The target is a TNase-like domain-containing protein from Gammaproteobacteria. Its binding site spans several strands and their neighboring loops, where exposed aromatic side chains lie among arginines and lysines.

Target sequence: MTKHALLALCLFPVGLSSTVQASDPDSVVVDRVVSVYDGDTFRIDIEGWHNSVGKNIPVRVRGIDTPEIRGKCSEEKSHAKLAKEMTENRLYSAKVIRLHNIERGKYFRLIADVHMDGRSLADILLEHNLARAYNGKIKLDWCASPDGEKAIPNY

Starting minibinder, 93 residues: QSEAEQDRQAHIRAAEQIINGELTAEEQMSELDALIGMDDPADEFDEAELAIIERALQAMLRSPDFGDRIKLQLRDMIADIQQGRRRKRRAAQ

Binder helix 2 lies against target Tyr37, Arg43 and Arg109, while helix 4 covers target Pro58, Tyr107 and Phe108. Helix 1 reaches toward the target loop containing Arg70 and Lys72. All structures and binding outcomes described here come from computation, and none has been measured. Each variant is compared with its parent, the best design up to that point.

R69S is predicted to boost binding greatly. In binder helix 4, Arg69 rests against target Val53, whereas serine contacts target Ser52 and hydrogen-bonds to the Lys55 backbone. Binder Ile70 and Gln73 also gain contacts with target Asn56, suggesting that the shorter side chain lets the helix settle against this stretch. This variant becomes the parent.

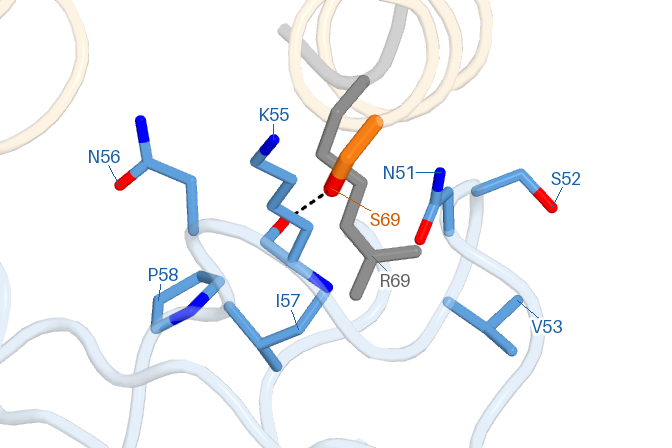
R69S beside target Ser52, Val53, Lys55 and Asn56, with the old side chain in gray, the new one in orange and target residues in blue. These views use one predicted model apiece and draw its polar contacts as dashes; the description keeps to bonds found in a majority of the models.

Q73Y gives a large predicted loss. Binder Gln73, in helix 4, hydrogen-bonds to target Arg43 and the Asn56 backbone while touching Pro58 and Phe108. Tyrosine keeps these neighbors but loses the hydrogen bond to Arg43, and binder Ser69 exchanges its Ser52 and Lys55 contacts for a bond to Asn56. The ring probably disturbs a closely fitted polar network, and the parent is retained.

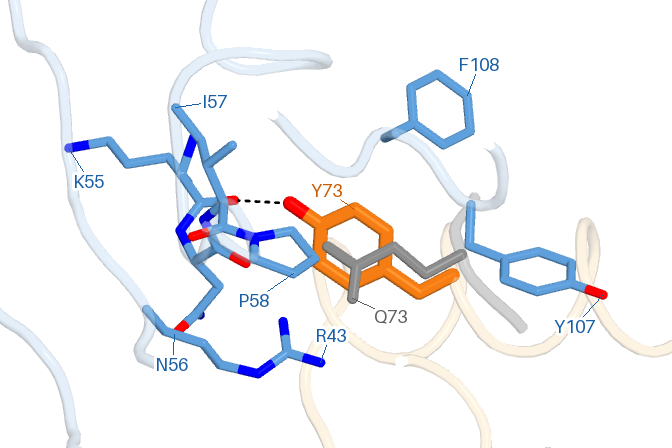
Q73Y among target Arg43, Asn56, Pro58 and Phe108.

H11W is predicted to be harmless, but offers no gain and is not kept. Histidine in binder helix 1 both touches and hydrogen-bonds to target Arg70, and tryptophan preserves only the packing. Either that bond contributes little or the larger ring compensates for it.

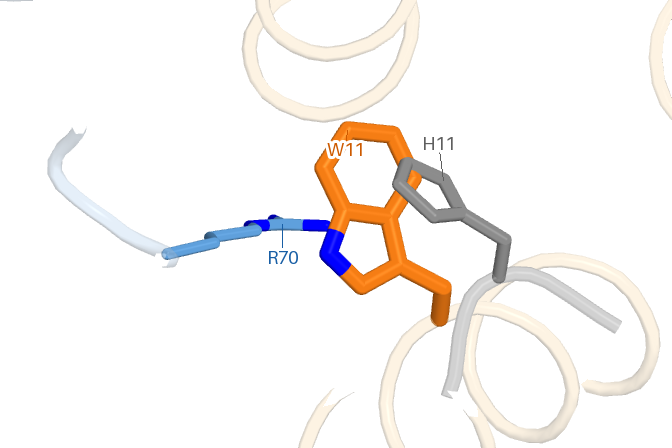
H11W next to target Arg70.

With I36Y/L72R, predicted affinity decreases. In binder helix 2, Tyr36 retains the contacts of isoleucine with target Tyr107 and Arg109, adding contact with Pro58 and a hydrogen bond to the Tyr107 backbone. In helix 4, Arg72 still meets target Ser52 and Phe108, as leucine does, but brings a positive charge near target Arg104. Repulsion may outweigh the added contacts, although neither swap is isolated here. Both are dropped.

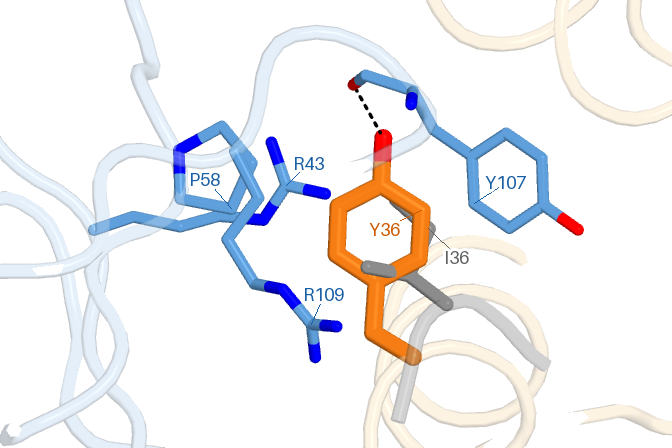
I36Y with target Arg43, Pro58, Tyr107 and Arg109.

D33M is predicted to diminish binding sharply. Binder Asp33, in helix 2, lies against target Tyr37 and forms a salt bridge with Arg43. Methionine cannot supply that charge pairing, and the binder shifts to a pose in which Met33 meets target Pro58 and Phe108. The aspartate, which stays, appears to help hold the helix in register.

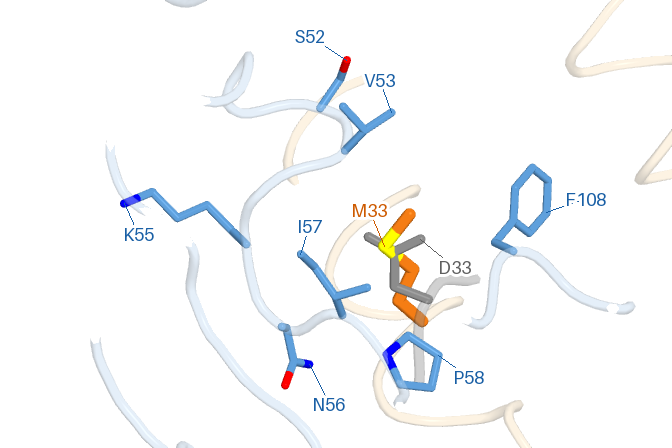
D33M near target Pro58 and Phe108, with the parent superimposed on the variant's pose.

D33L also brings a large predicted loss and is set aside. Leucine is close to aspartate in shape but has no charge to offer target Arg43. The variant cannot be placed reliably on the target, so its contacts are unknown, but the result is consistent with a need for the carboxylate.

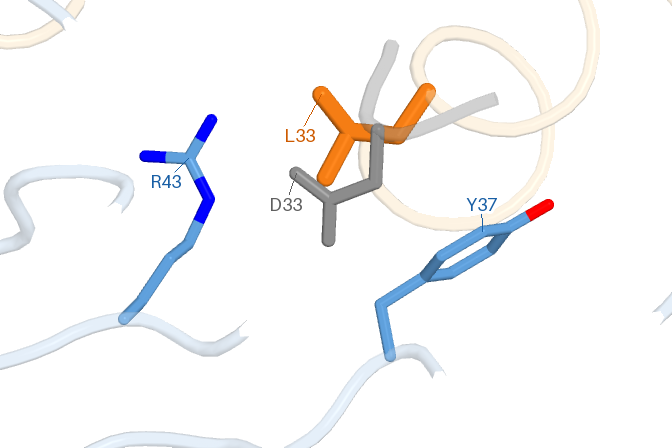
D33L overlaid on the parent's pose, beside target Tyr37 and Arg43.

D7Q leaves predicted affinity essentially unchanged. Asp7 in binder helix 1 only grazes target Arg70, Gly71 and Lys72, and glutamine makes just a glancing contact with Lys72. An acid this loosely associated with basic residues seems to add little. The parent stays the same.

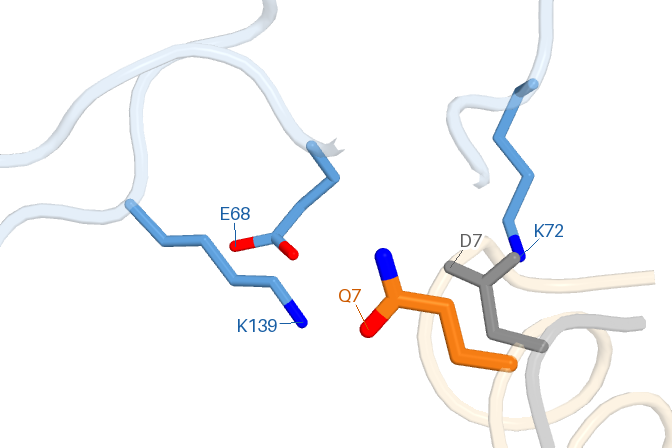
D7Q near target Glu68, Lys72 and Lys139, with the parent superimposed on the variant's pose.

D68S is predicted to be neutral. Serine in binder helix 4 sits against target Ser52, which the aspartate scarcely reaches. This small contact at the rim brings no evident advantage, and the swap is not carried forward.

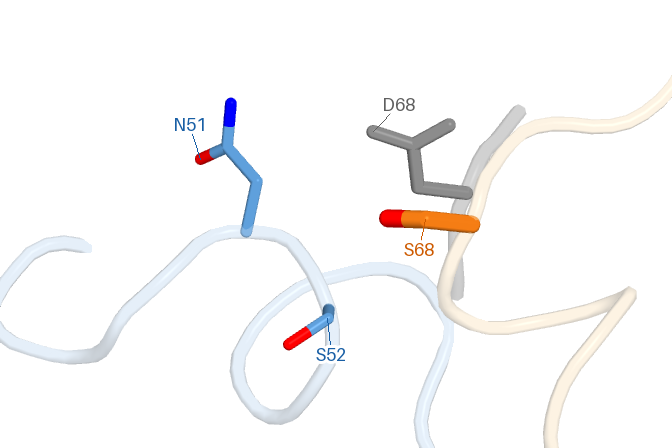
D68S beside target Asn51 and Ser52.

L32F/I70T yields a predicted gain. In binder helix 4, Thr70 replaces the packing of isoleucine against target Asn56 with a hydrogen bond, a suitable match for an amide side chain. Position 32 in helix 2 only brushes target Arg43, whether leucine or phenylalanine. The new bond is a plausible explanation, but the effects of the two swaps cannot be separated. Both enter the parent.

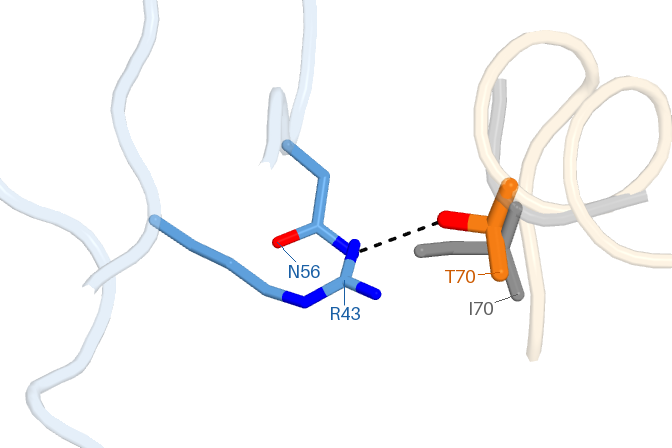
I70T with target Arg43 and Asn56.

I36Y/G37Q is predicted to be harmful. In binder helix 2, Tyr36 extends the Tyr107 contact of isoleucine to target Pro58 and Arg109. Binder Gln37 meets target Tyr37 and hydrogen-bonds to Thr41, where glycine makes almost no contact. These additions do not explain the loss. Both variants containing Tyr36 fare worse, hinting at a cost for the bulky ring, though each carries a second swap. The parent is kept.

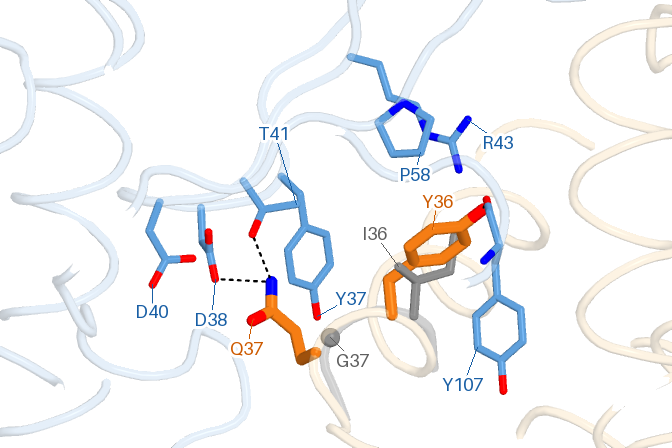
I36Y/G37Q among target Tyr37, Thr41, Pro58 and Tyr107.

For H11F/S30D, predicted binding stays about level. Binder Asp30, in helix 2, forms a salt bridge with target Arg70, whereas serine only skims target Tyr37. Meanwhile, binder Phe11 gives up the hydrogen bond and close packing of histidine with that same arginine. The changes may cancel, or both may matter little, and neither is adopted.

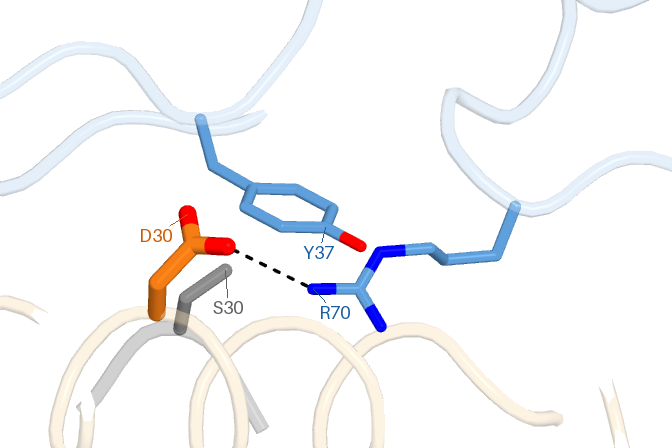
S30D near target Tyr37 and Arg70.

Q17R/A25P/S69N/M77V is predicted to diminish binding. Binder positions 17 and 25 have no consistent target contact before or after, although proline could affect helix 2. Asn69 keeps the bond of serine to the target Lys55 backbone and adds one to the Asn56 backbone, while Val77 touches target Tyr107 as methionine does. Despite some new contacts elsewhere, binder Gln73 and Asp76 lose their bonds to the backbones of target Asn56 and Tyr107, respectively. Helix 4 may sit less well, but no single swap can be blamed, and all are discarded.

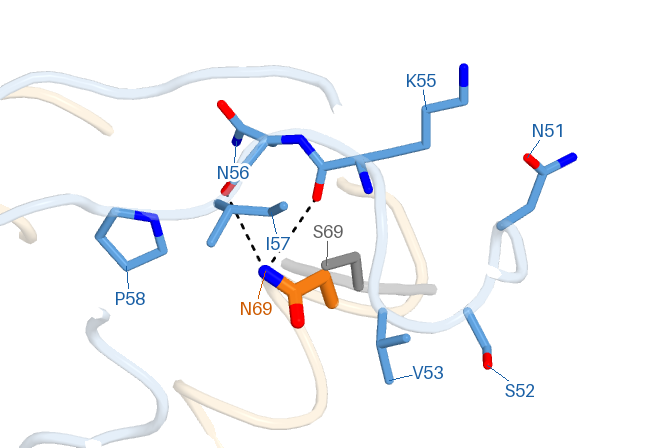
S69N alongside target Val53, Lys55 and Asn56.

With D7A/S30Y/G37A/D68E, predicted affinity increases. In binder helix 2, Tyr30 rests on target Tyr37, and Ala37 fits against target Tyr37 and Thr41, where serine and glycine hardly engage the target. Binder Glu68 reaches target Ser52, while Ala7 remains peripheral. Binder Ile36 also trades target Tyr107 for Pro58 and Arg109. Better coverage of target Tyr37 and the greater helix propensity of alanine may both help, though the gain belongs to the set as a whole. This variant becomes the parent.

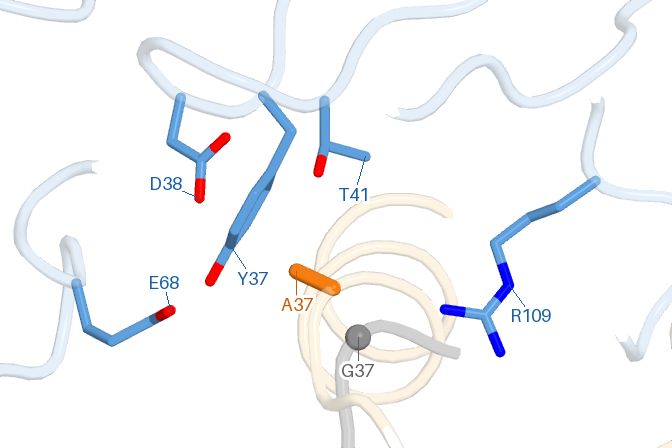
G37A with target Tyr37, Thr41 and Arg109.

F32D/M38S causes a steep predicted loss and is not retained. Binder Phe32 and the loop residue Met38 make only marginal contact with target Arg43 and Arg109, respectively, and the variant has no dependable modelled pose. Direct contacts therefore do not account for the result. These hydrophobic side chains may instead support the binder's own fold.

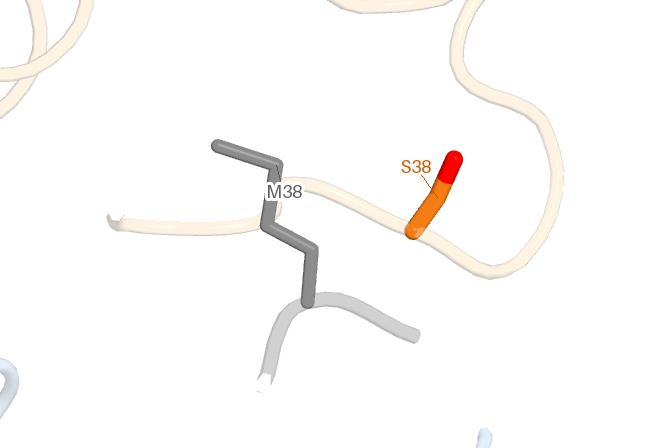
M38S overlaid on the parent's pose, with no target residue near enough to show.

D33Y is predicted to be very harmful. Tyrosine still touches target Arg43 and gains a hydrogen bond to Asn56, but forfeits the salt bridge and the contact with target Tyr37. Binder Met29 and Asp39 also lose packing against target Arg43 and Tyr134, respectively. As with methionine and leucine, the missing charge is the likely cause, so Asp33 remains.

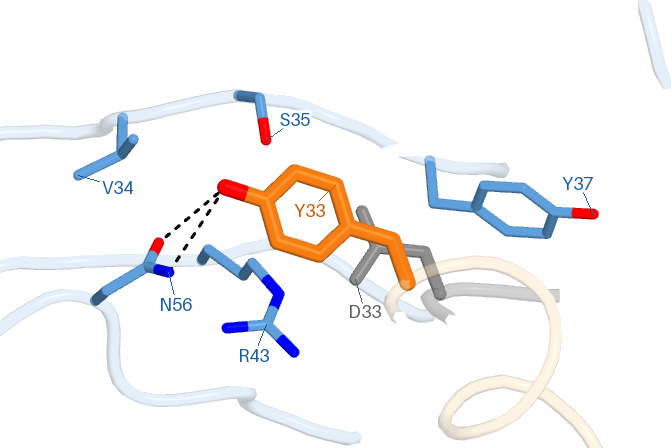
D33Y among target Tyr37, Arg43 and Asn56.

With Y30H/E31F/A34M/M77V, predicted affinity decreases markedly. Binder His30 and Met34 maintain contact with target Tyr37, Met34 also reaches Arg70, and Val77 stays on Tyr107. However, Phe31 loses the salt bridge of glutamate to target Arg70 and finds no stable partner. Hydrogen bonds from binder His11 to target Arg70 and from binder Asp39 to target Tyr134 also disappear. Weaker polar pairing around Arg70 may be responsible, although the swaps are not tested separately. None is kept.

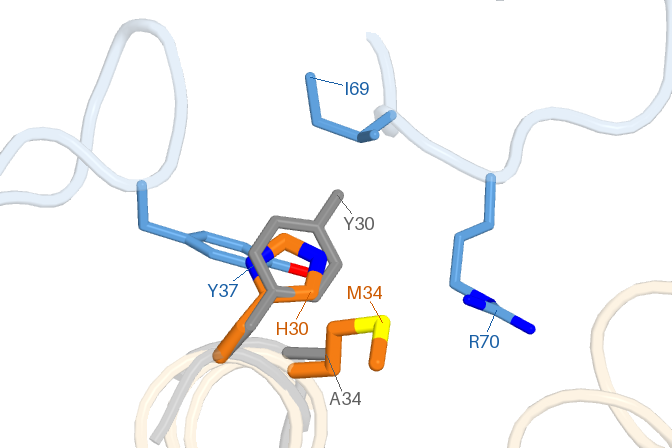
Y30H/A34M beside target Tyr37, Ile69 and Arg70.

The best design overall carries D7A/S30Y/L32F/G37A/D68E/R69S/I70T, with a confidently modelled interface and a large predicted gain over the start.

Final sequence: QSEAEQARQAHIRAAEQIINGELTAEEQMYEFDALIAMDDPADEFDEAELAIIERALQAMLRSPDFGESTKLQLRDMIADIQQGRRRKRRAAQ

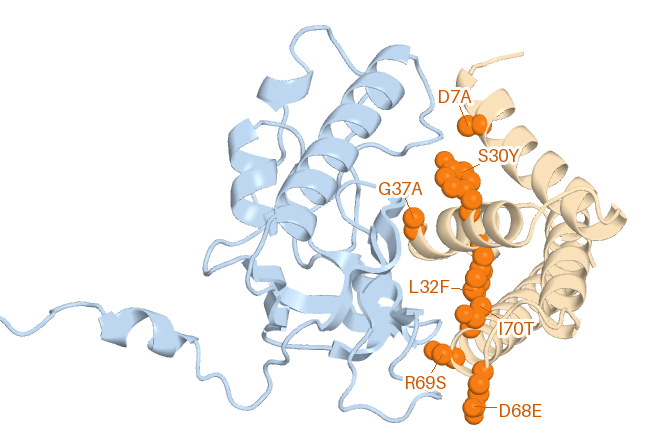
The whole final complex, with the target in pale blue, the binder in pale orange and side chains that differ from the start as orange spheres.

Against this target, the predictions favor a binder that engages target Arg43 from two helices, through a salt bridge from Asp33 and a hydrogen bond from Gln73. They also favor a small polar residue, serine, at binder position 69, against the backbone of target Ser52 and Lys55. Single swaps support each of these preferences. Evidence from combined swaps further favors binder Thr70 facing target Asn56, and binder Tyr30 and Ala37 covering target Tyr37.

Around this center, the modelled interface uses hydrophobic binder side chains, with Ile36 on target Pro58, Leu72 on Phe108 and Met77 on Tyr107. Acidic binder residues complete it: Glu31 pairs with target Arg70, Asp40 and Asp80 pair with Lys106, and Asp76 bonds to the Tyr107 backbone. Binder positions 7, 11 and 68 appear tolerant of change. The predictions argue against hydrophobic or aromatic replacements for Asp33, arginine at 69 and tyrosine at 73. With less certainty, they also disfavor tyrosine at 36, a positive charge at 72, removal of the acid at 31, and polar replacements at 32 and 38 together. Added contacts alone do not ensure a predicted gain, particularly when they displace the polar pairings around target Arg43.